A tryptophan in a loop, close to an isoleucine and a lysine on the adjoining helix, marked one end of the site on the target, a bacterial four-helix bundle protein. From there the site ran across helical faces of mixed polarity to a loop bearing an arginine and a phenylalanine. An 80-residue minibinder covered this surface with two helices. Nothing was measured in the laboratory: all structures and binding effects were predicted by computation.

Target sequence: MKRQLFKNYSYQFDKNERKLITTFCKQVVGQMNGDERFYGDIRAYNSIIEKLNSGAEEVKLTKEEKTKLVLQLKENIKHIRKTMEKSWFIKRWLYKSMLGQYINILSTHFEE

Starting binder sequence: SPLVKLKRTFHKMLVAQKKKAAASKAKLRKFMDDGGGGDKEKTKELFWEVIVEADMLDQIKKIAGMLDEMVEASGEEDDE

Co-folded model of the target and the binder:
């Protein structure tokens, strides 16, 4: 490990939550791949994907991984709220669905 | 036909969302290329916009594809 974090955060995500978080992390990797300015982020999100795919019931995230994931969820929620108010009703419904999924993960696992 | 109309609606949304997702990515790339990466708050804001709009694009693509299959299976003509 290039940078050793002293503390891990343990989570038990259900099947749907694992799928949602994996999809979310893959989107980050896919959109930023090839841009060295984001390699640190790409590495962290790939690590999360690997841990979610390991089959372990308990997922141990480093402080960096947890912080990036929580921050990204919160900022995505903020953006979705701004955008959905301007959106046509079908697209607003899709944004609302995305919003609900992100809020549920935060409230279930990351409310400190 | 309601099914064909719904298919057409999602394809219009797909075209619009492709543009929105591409614009968000171009905005981030230009911001970074212009040396703006030192502003970490703005960088993160633009980064998140790219991710959210790409995810919306994927959702619309998936639904548009399902509607294409449903219309084809129904035997109805798409008059476009």
């Amino acid at each position: 490990m290039k940078r050793q974090l002293f503390k891990n955060y343990s989570y038990q995500f259900d099947k749907n939550e694992r799928k949602l978080i994996t999809t979310f992390c893959k989107q980050v990797v896919g959109q930023m791949n090839g841009d060295e300015r984001f390699y640190g982020d790409i590495r962290a999100y790939n690590s999360i994907i690997e841990k979610l795919n390991s089959g372990a019931e308990e997922v141990k995230l480093t402080k960096e991984e947890k912080t990036k994931l929580v921050l990204q969820l919160k900022e995505n929620i903020k953006h979705i709220r701004k955008t959905m108010e301007k959106s046509w009703f079908i697209k607003r419904w899709l944004y609302k669905s995305m919003l609900g999924q992100y809020i549920n993960i935060l409230s279930t696992h990351f409310e400190e | 036909s309601p099914l064909v109309k719904l298919k057409r609606t999602f394809h219009k949304m797909l075209v619009a969302q492709k543009k929105k997702a591409a614009a968000s990515k171009a905005k981030l790339r230009k911001f970074m290329d212009d040396g703006g990466g030192g502003d970490k708050e703005k960088t993160k804001e633009l980064f998140w916009e790219v991710i959210v709009e790409a995810d919306m694009l994927d959702q619309i693509k998936k639904i548009a594809g399902m509607l294409d299959e449903m219309v084809e299976a129904s035997g109805e003509e798409d008059d476009e």

Each design was made from the incumbent, the best binder up to that point. The first, Q17M/D33A, altered two polar residues on binder helix 1: Q17 had hydrogen-bonded to target K91, and D33 had formed a salt bridge with target R37. It ranked far worse. No reliable binding pose emerged, plausibly because neither new side chain could replace the polar interaction it removed.

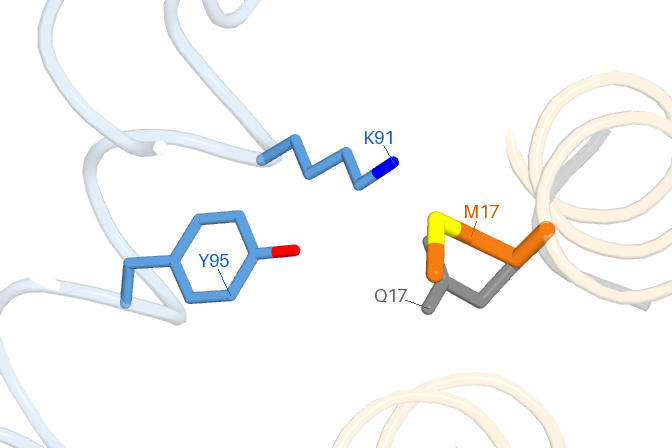
Q17M laid onto the earlier pose near target K91 and Y95, with the old side chain gray, the new one orange and target residues blue. Each close-up shows one of several predicted models, with close polar atoms joined by dashes; a bond that most other predictions lack is treated as absent in the text.

W48Q/M56I changed helix 2, where W48 had rested against target L71, Q72 and E75, and M56 against target K91, L94, Y95 and M98. The pair was predicted to impair binding, and the binder could not be placed with confidence. Branched isoleucine may have fitted poorly where flexible methionine had lain, but the two effects could not be separated.

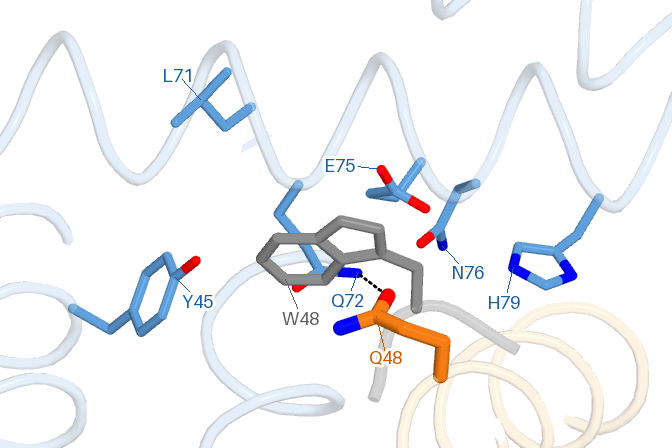
W48Q with target L71, Q72, E75, N76 and H79.

T9R put a long, charged side chain in place of a helix 1 threonine that touched target W88. The ranking hardly moved, and the starting design stayed. Arginine still lay against W88, suggesting that this contact tolerated quite different side chains.

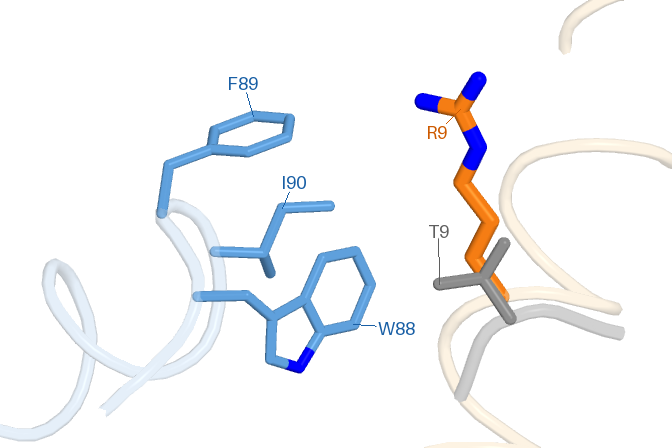
T9R beside target W88, F89 and I90.

M13Q/F47W affected both helices. M13 had contacted target W88, I90 and K91, while F47 had met target V28, M32 and F38. The design ranked worse and its pose was uncertain. Added polarity at the first patch or added bulk at the second could have been responsible.

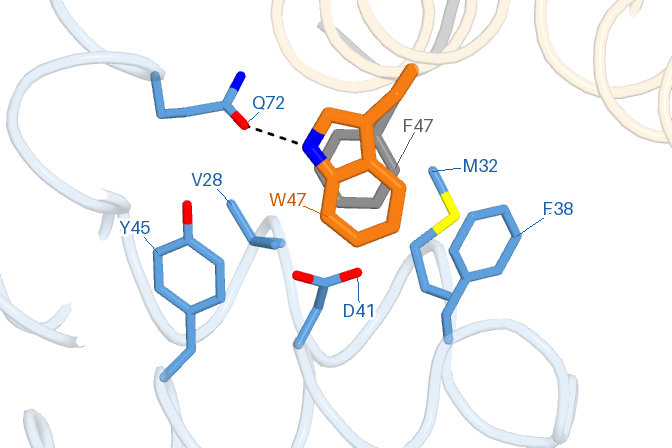
F47W among target V28, M32, F38 and Q72.

I51V removed a single carbon from a helix 2 residue packed against target Q27, V28 and Q31. This was predicted to impair binding. No dependable pose remained to inspect, but the isolated mutation suggested that the full reach of isoleucine was needed to fill the space.

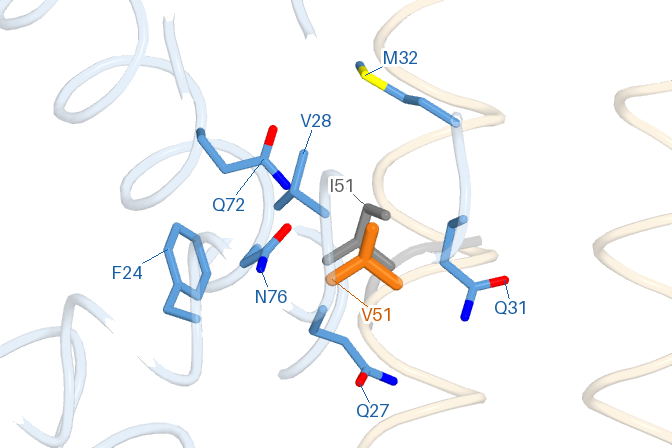
I51V with target Q27, V28, Q31, Q72 and N76.

Its neighbor V52, nestled against target N76, H79 and I80, was enlarged in V52F. The result ranked worse, with no convincing placement on the target. A rigid phenyl ring was probably too large for a space that accommodated valine.

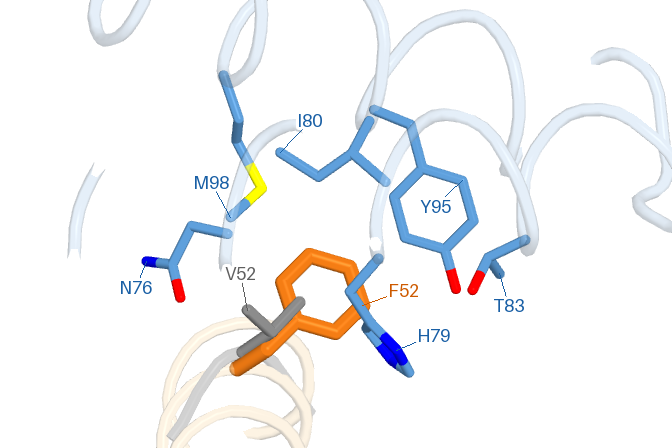
V52F facing target N76, H79, I80 and Y95.

In M32E/F47V, the first mutation replaced a binder methionine that lay against target R37 and F38 and made a backbone hydrogen bond to R37. The second removed the ring that met target V28, M32 and F38. Together they were predicted to impair binding, and the pose was unresolved. Both reduced the nonpolar surface offered to target F38, a possible shared cause.

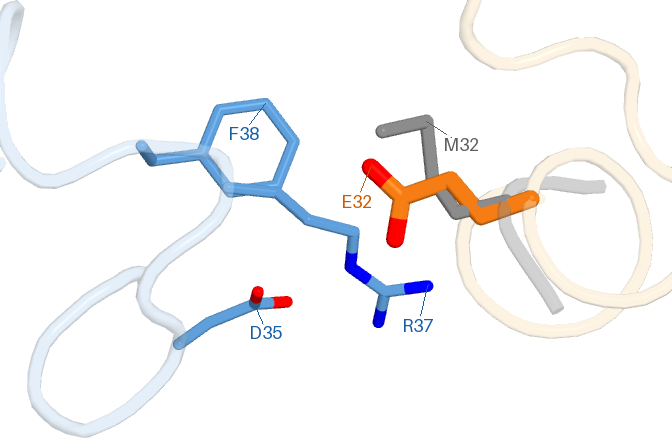
M32E laid onto the earlier pose beside target D35, R37 and F38.

V50A trimmed a helix 2 valine that touched target Q31 and M32. It ranked better and became the incumbent. Alanine kept the contact with Q31, while binder K44 gained a salt bridge to target E75 and binder F47 reached target Q31, although helix 1 lost some packing. The smaller side chain may have let helix 2 settle more comfortably.

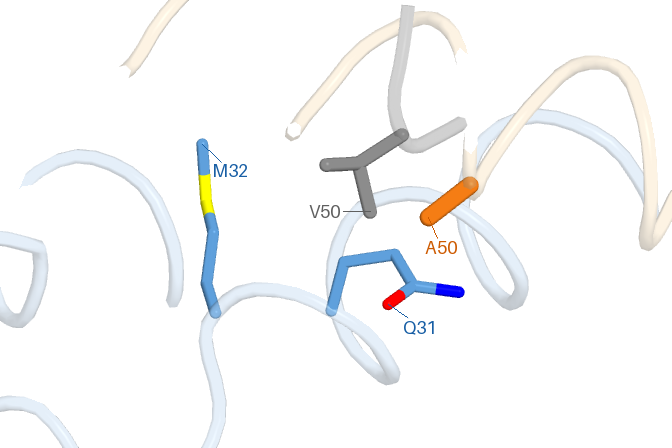
V50A next to target Q31 and M32.

E45Q/A50H neutralized a helix 2 glutamate that only grazed target H79 and enlarged the alanine facing target Q31. This design ranked far worse. Both new residues kept those partners, but the salt bridge from binder K44 disappeared and binder V52 lost contact with target T83 and Y95. Crowding by histidine would fit the earlier preference for alanine over valine, though E45Q may have contributed.

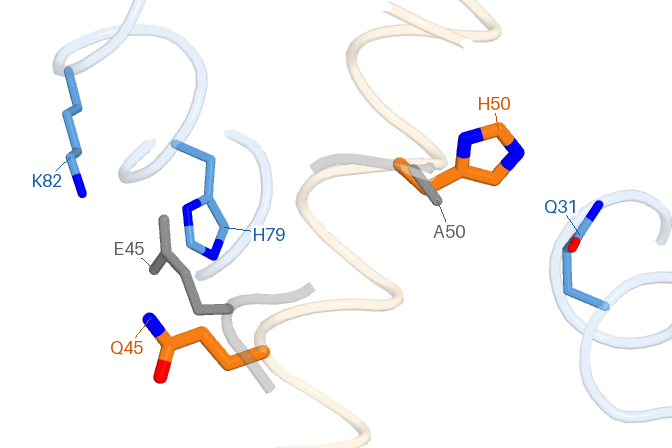
E45Q/A50H with target Q31, H79 and K82.

M13D/L28R introduced charges on helix 1, where M13 lay against target W88 and I90 and L28 brushed target Q31. It was predicted to impair binding severely, and no trustworthy pose was found. Pressing aspartate against nonpolar groups strips it of water without compensation, a plausible cost, although the arginine's share was unknown.

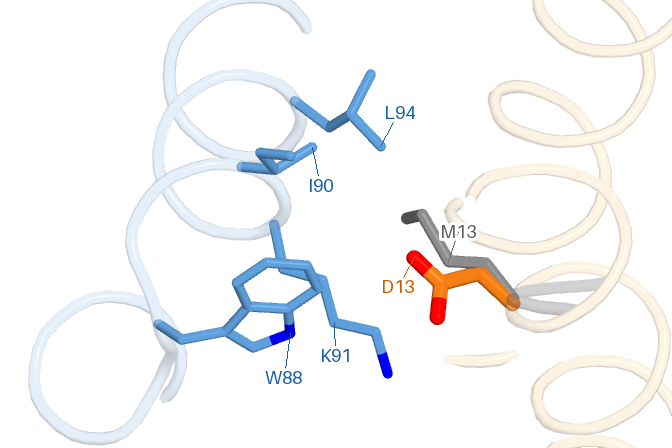
M13D near target W88, I90, K91 and L94.

W48A removed the large helix 2 ring that spanned target F24, Q72, E75, N76 and H79. The design ranked far better and took over as incumbent, with V50A retained. Alanine touched only target E75 and N76. Binder K44 lost its salt bridge, but target R37 regained both its backbone hydrogen bond from binder M32 and its salt bridge with binder D33. Despite its broad contact, tryptophan may have propped the binder away from a better overall fit.

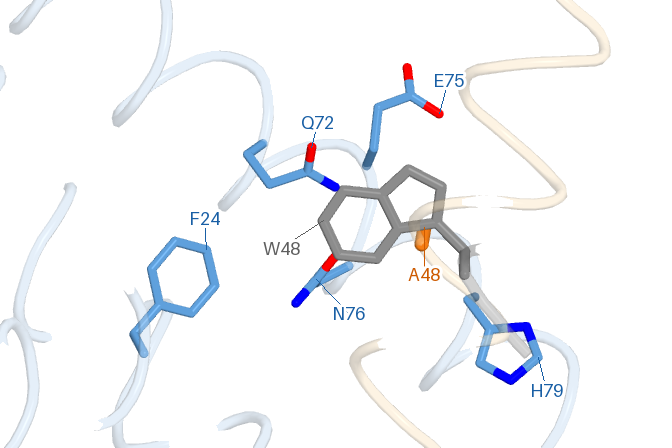
W48A opposite target F24, Q72, E75, N76 and H79.

F47M/I63R exchanged two hydrophobic residues of helix 2: F47, then against target V28, Q31 and M32, and I63, against target L94. Predicted binding was essentially unchanged, and neither mutation was kept. Methionine met target Q31, M32, F38 and Q72, and arginine still touched L94, presumably through its hydrocarbon stem.

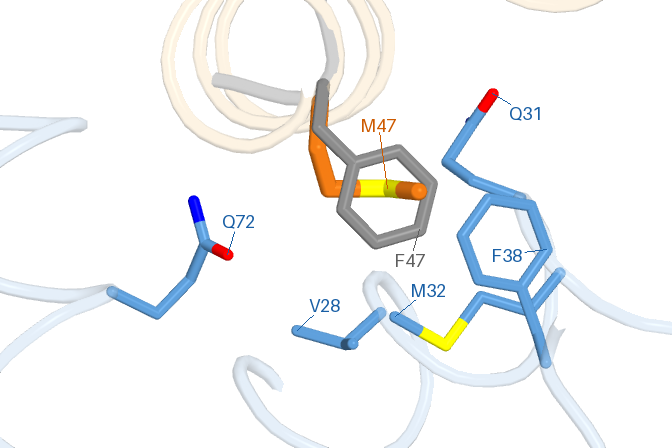
F47M amid target V28, Q31, M32, F38 and Q72.

F47H placed a smaller, more polar ring at the same position, where phenylalanine contacted target V28, Q31 and M32. It ranked level with the incumbent and was not carried forward. Histidine lay against target M32 and F38. Like the methionine design, it suggested that this patch accepted several side chains of roughly similar size.

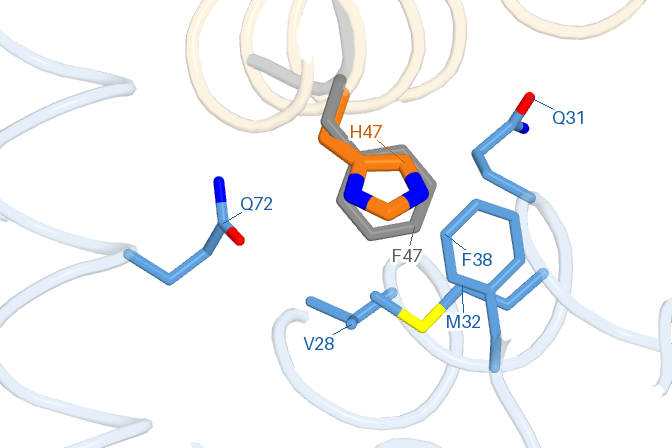
F47H with target V28, Q31, M32 and F38.

R29N shortened a helix 1 arginine that made only glancing contact with target Q31, N33 and R37. There was no appreciable change in rank, so the incumbent stood. Asparagine found no lasting partner, consistent with a peripheral position that contributed little.

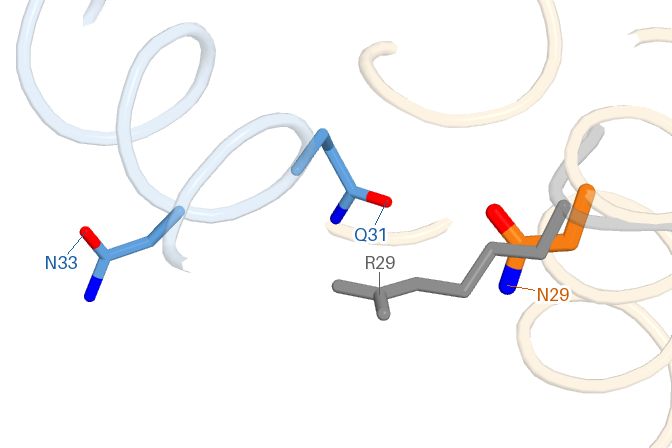
R29N near target Q31 and N33.

L28F/E53D enlarged a helix 1 leucine that by then had no stable contact, and shortened a helix 2 glutamate hydrogen-bonded to target H79 and Y95. The combination was predicted to improve binding and became the incumbent. F28 reached target F38, whereas D53 gave up the hydrogen bonds and merely skimmed Y95. Binder K25 and D55 gained hydrogen bonds to the target's G30 backbone and Q27, respectively. Aromatic packing offered an attractive explanation, but neither mutation was tried alone.

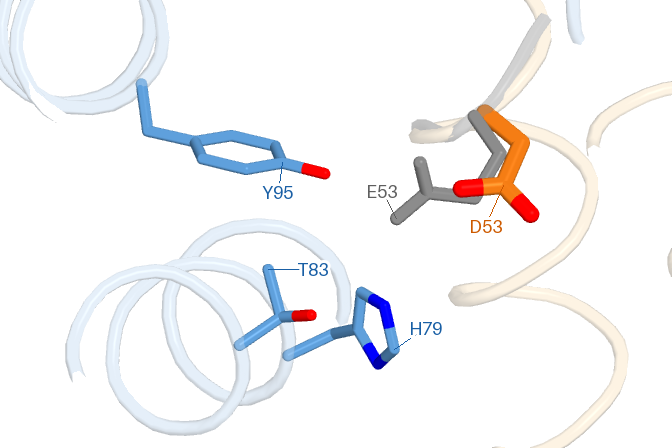
E53D beside target H79, T83 and Y95.

D58L substituted a nonpolar side chain for a helix 2 aspartate hydrogen-bonded to target Q27. It ranked about the same and was set aside. Leucine scarcely reached target T23 and Q27, and binder D55 also lost its hold on Q27. These hydrogen bonds may have been worth little more than the bonds to water they replaced.

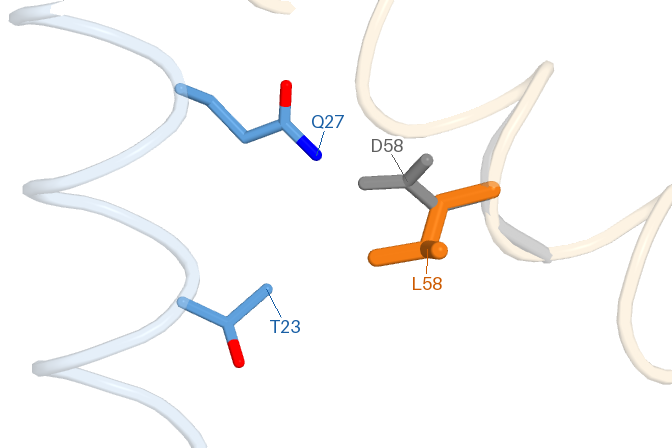
D58L alongside target T23 and Q27.

Q17W/D33Y placed aromatic rings at the helix 1 positions that supplied the hydrogen bond to target K91 and the salt bridge with target R37. It ranked worse than the incumbent. Tryptophan leaned on K91, tyrosine made no consistent contact, and binder M13 lost its packing against target W88. As with Q17M/D33A, the likely cost was the removal of polar partners for the target's positive charges.

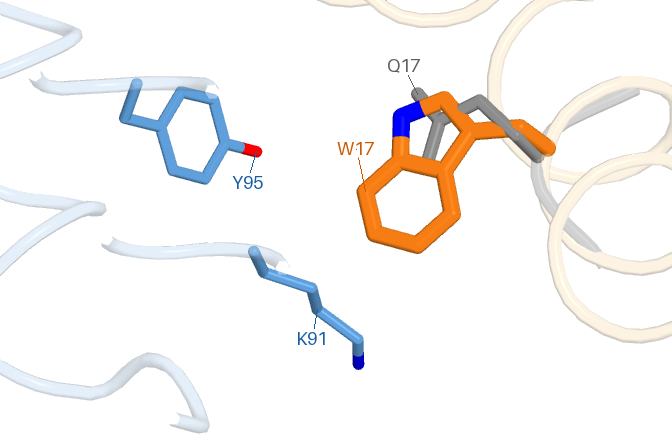
Q17W near target K91 and Y95.

The best design overall carried L28F/W48A/V50A/E53D. It ranked far better than the start, and its interface was predicted with confidence.

Final binder sequence: SPLVKLKRTFHKMLVAQKKKAAASKAKFRKFMDDGGGGDKEKTKELFAEAIVDADMLDQIKKIAGMLDEMVEASGEEDDE

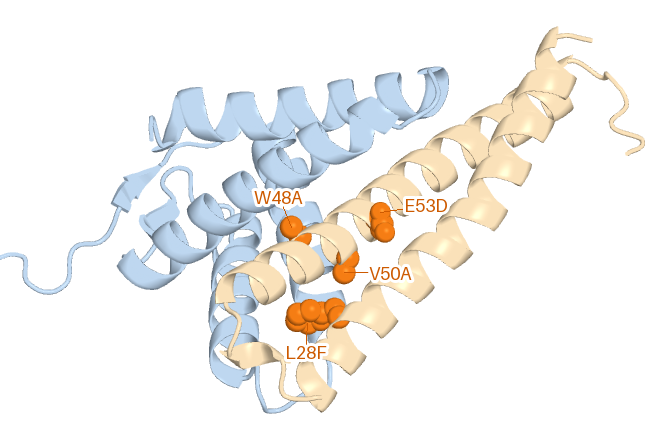
The final complex, with the target pale blue, the binder pale orange and side chains that differ from the start shown as orange spheres.

Against this target, the predictions favored a helix 2 with closely matched side-chain sizes. Alanine was preferred at binder position 48, facing target E75, and at position 50, facing target Q31. Beside them, binder I51 and V52 packed into the surface formed by target V28, Q72, N76, H79 and I80, and shortening the first or enlarging the second ranked worse. Binder M56 covered target K91, L94 and Y95, and D55 hydrogen-bonded to target Q27 and Y102, although neither contribution was isolated. Binder position 47 accepted phenylalanine, methionine or histidine, and positions 9, 29, 58 and 63 tolerated the replacements tried.

On helix 1, where the evidence for the main contacts came from paired mutations, the predictions favored nonpolar M13 against target W88 and I90, and F28 and M32 against target F38. They also favored a hydrogen-bonding glutamine at position 17 for target K91 and an aspartate at position 33 for target R37. The changes to avoid were bulk at binder positions 48, 50 and 52, polar or charged replacements for the methionines at 13 and 32, and the joint loss of the partners for target K91 and R37.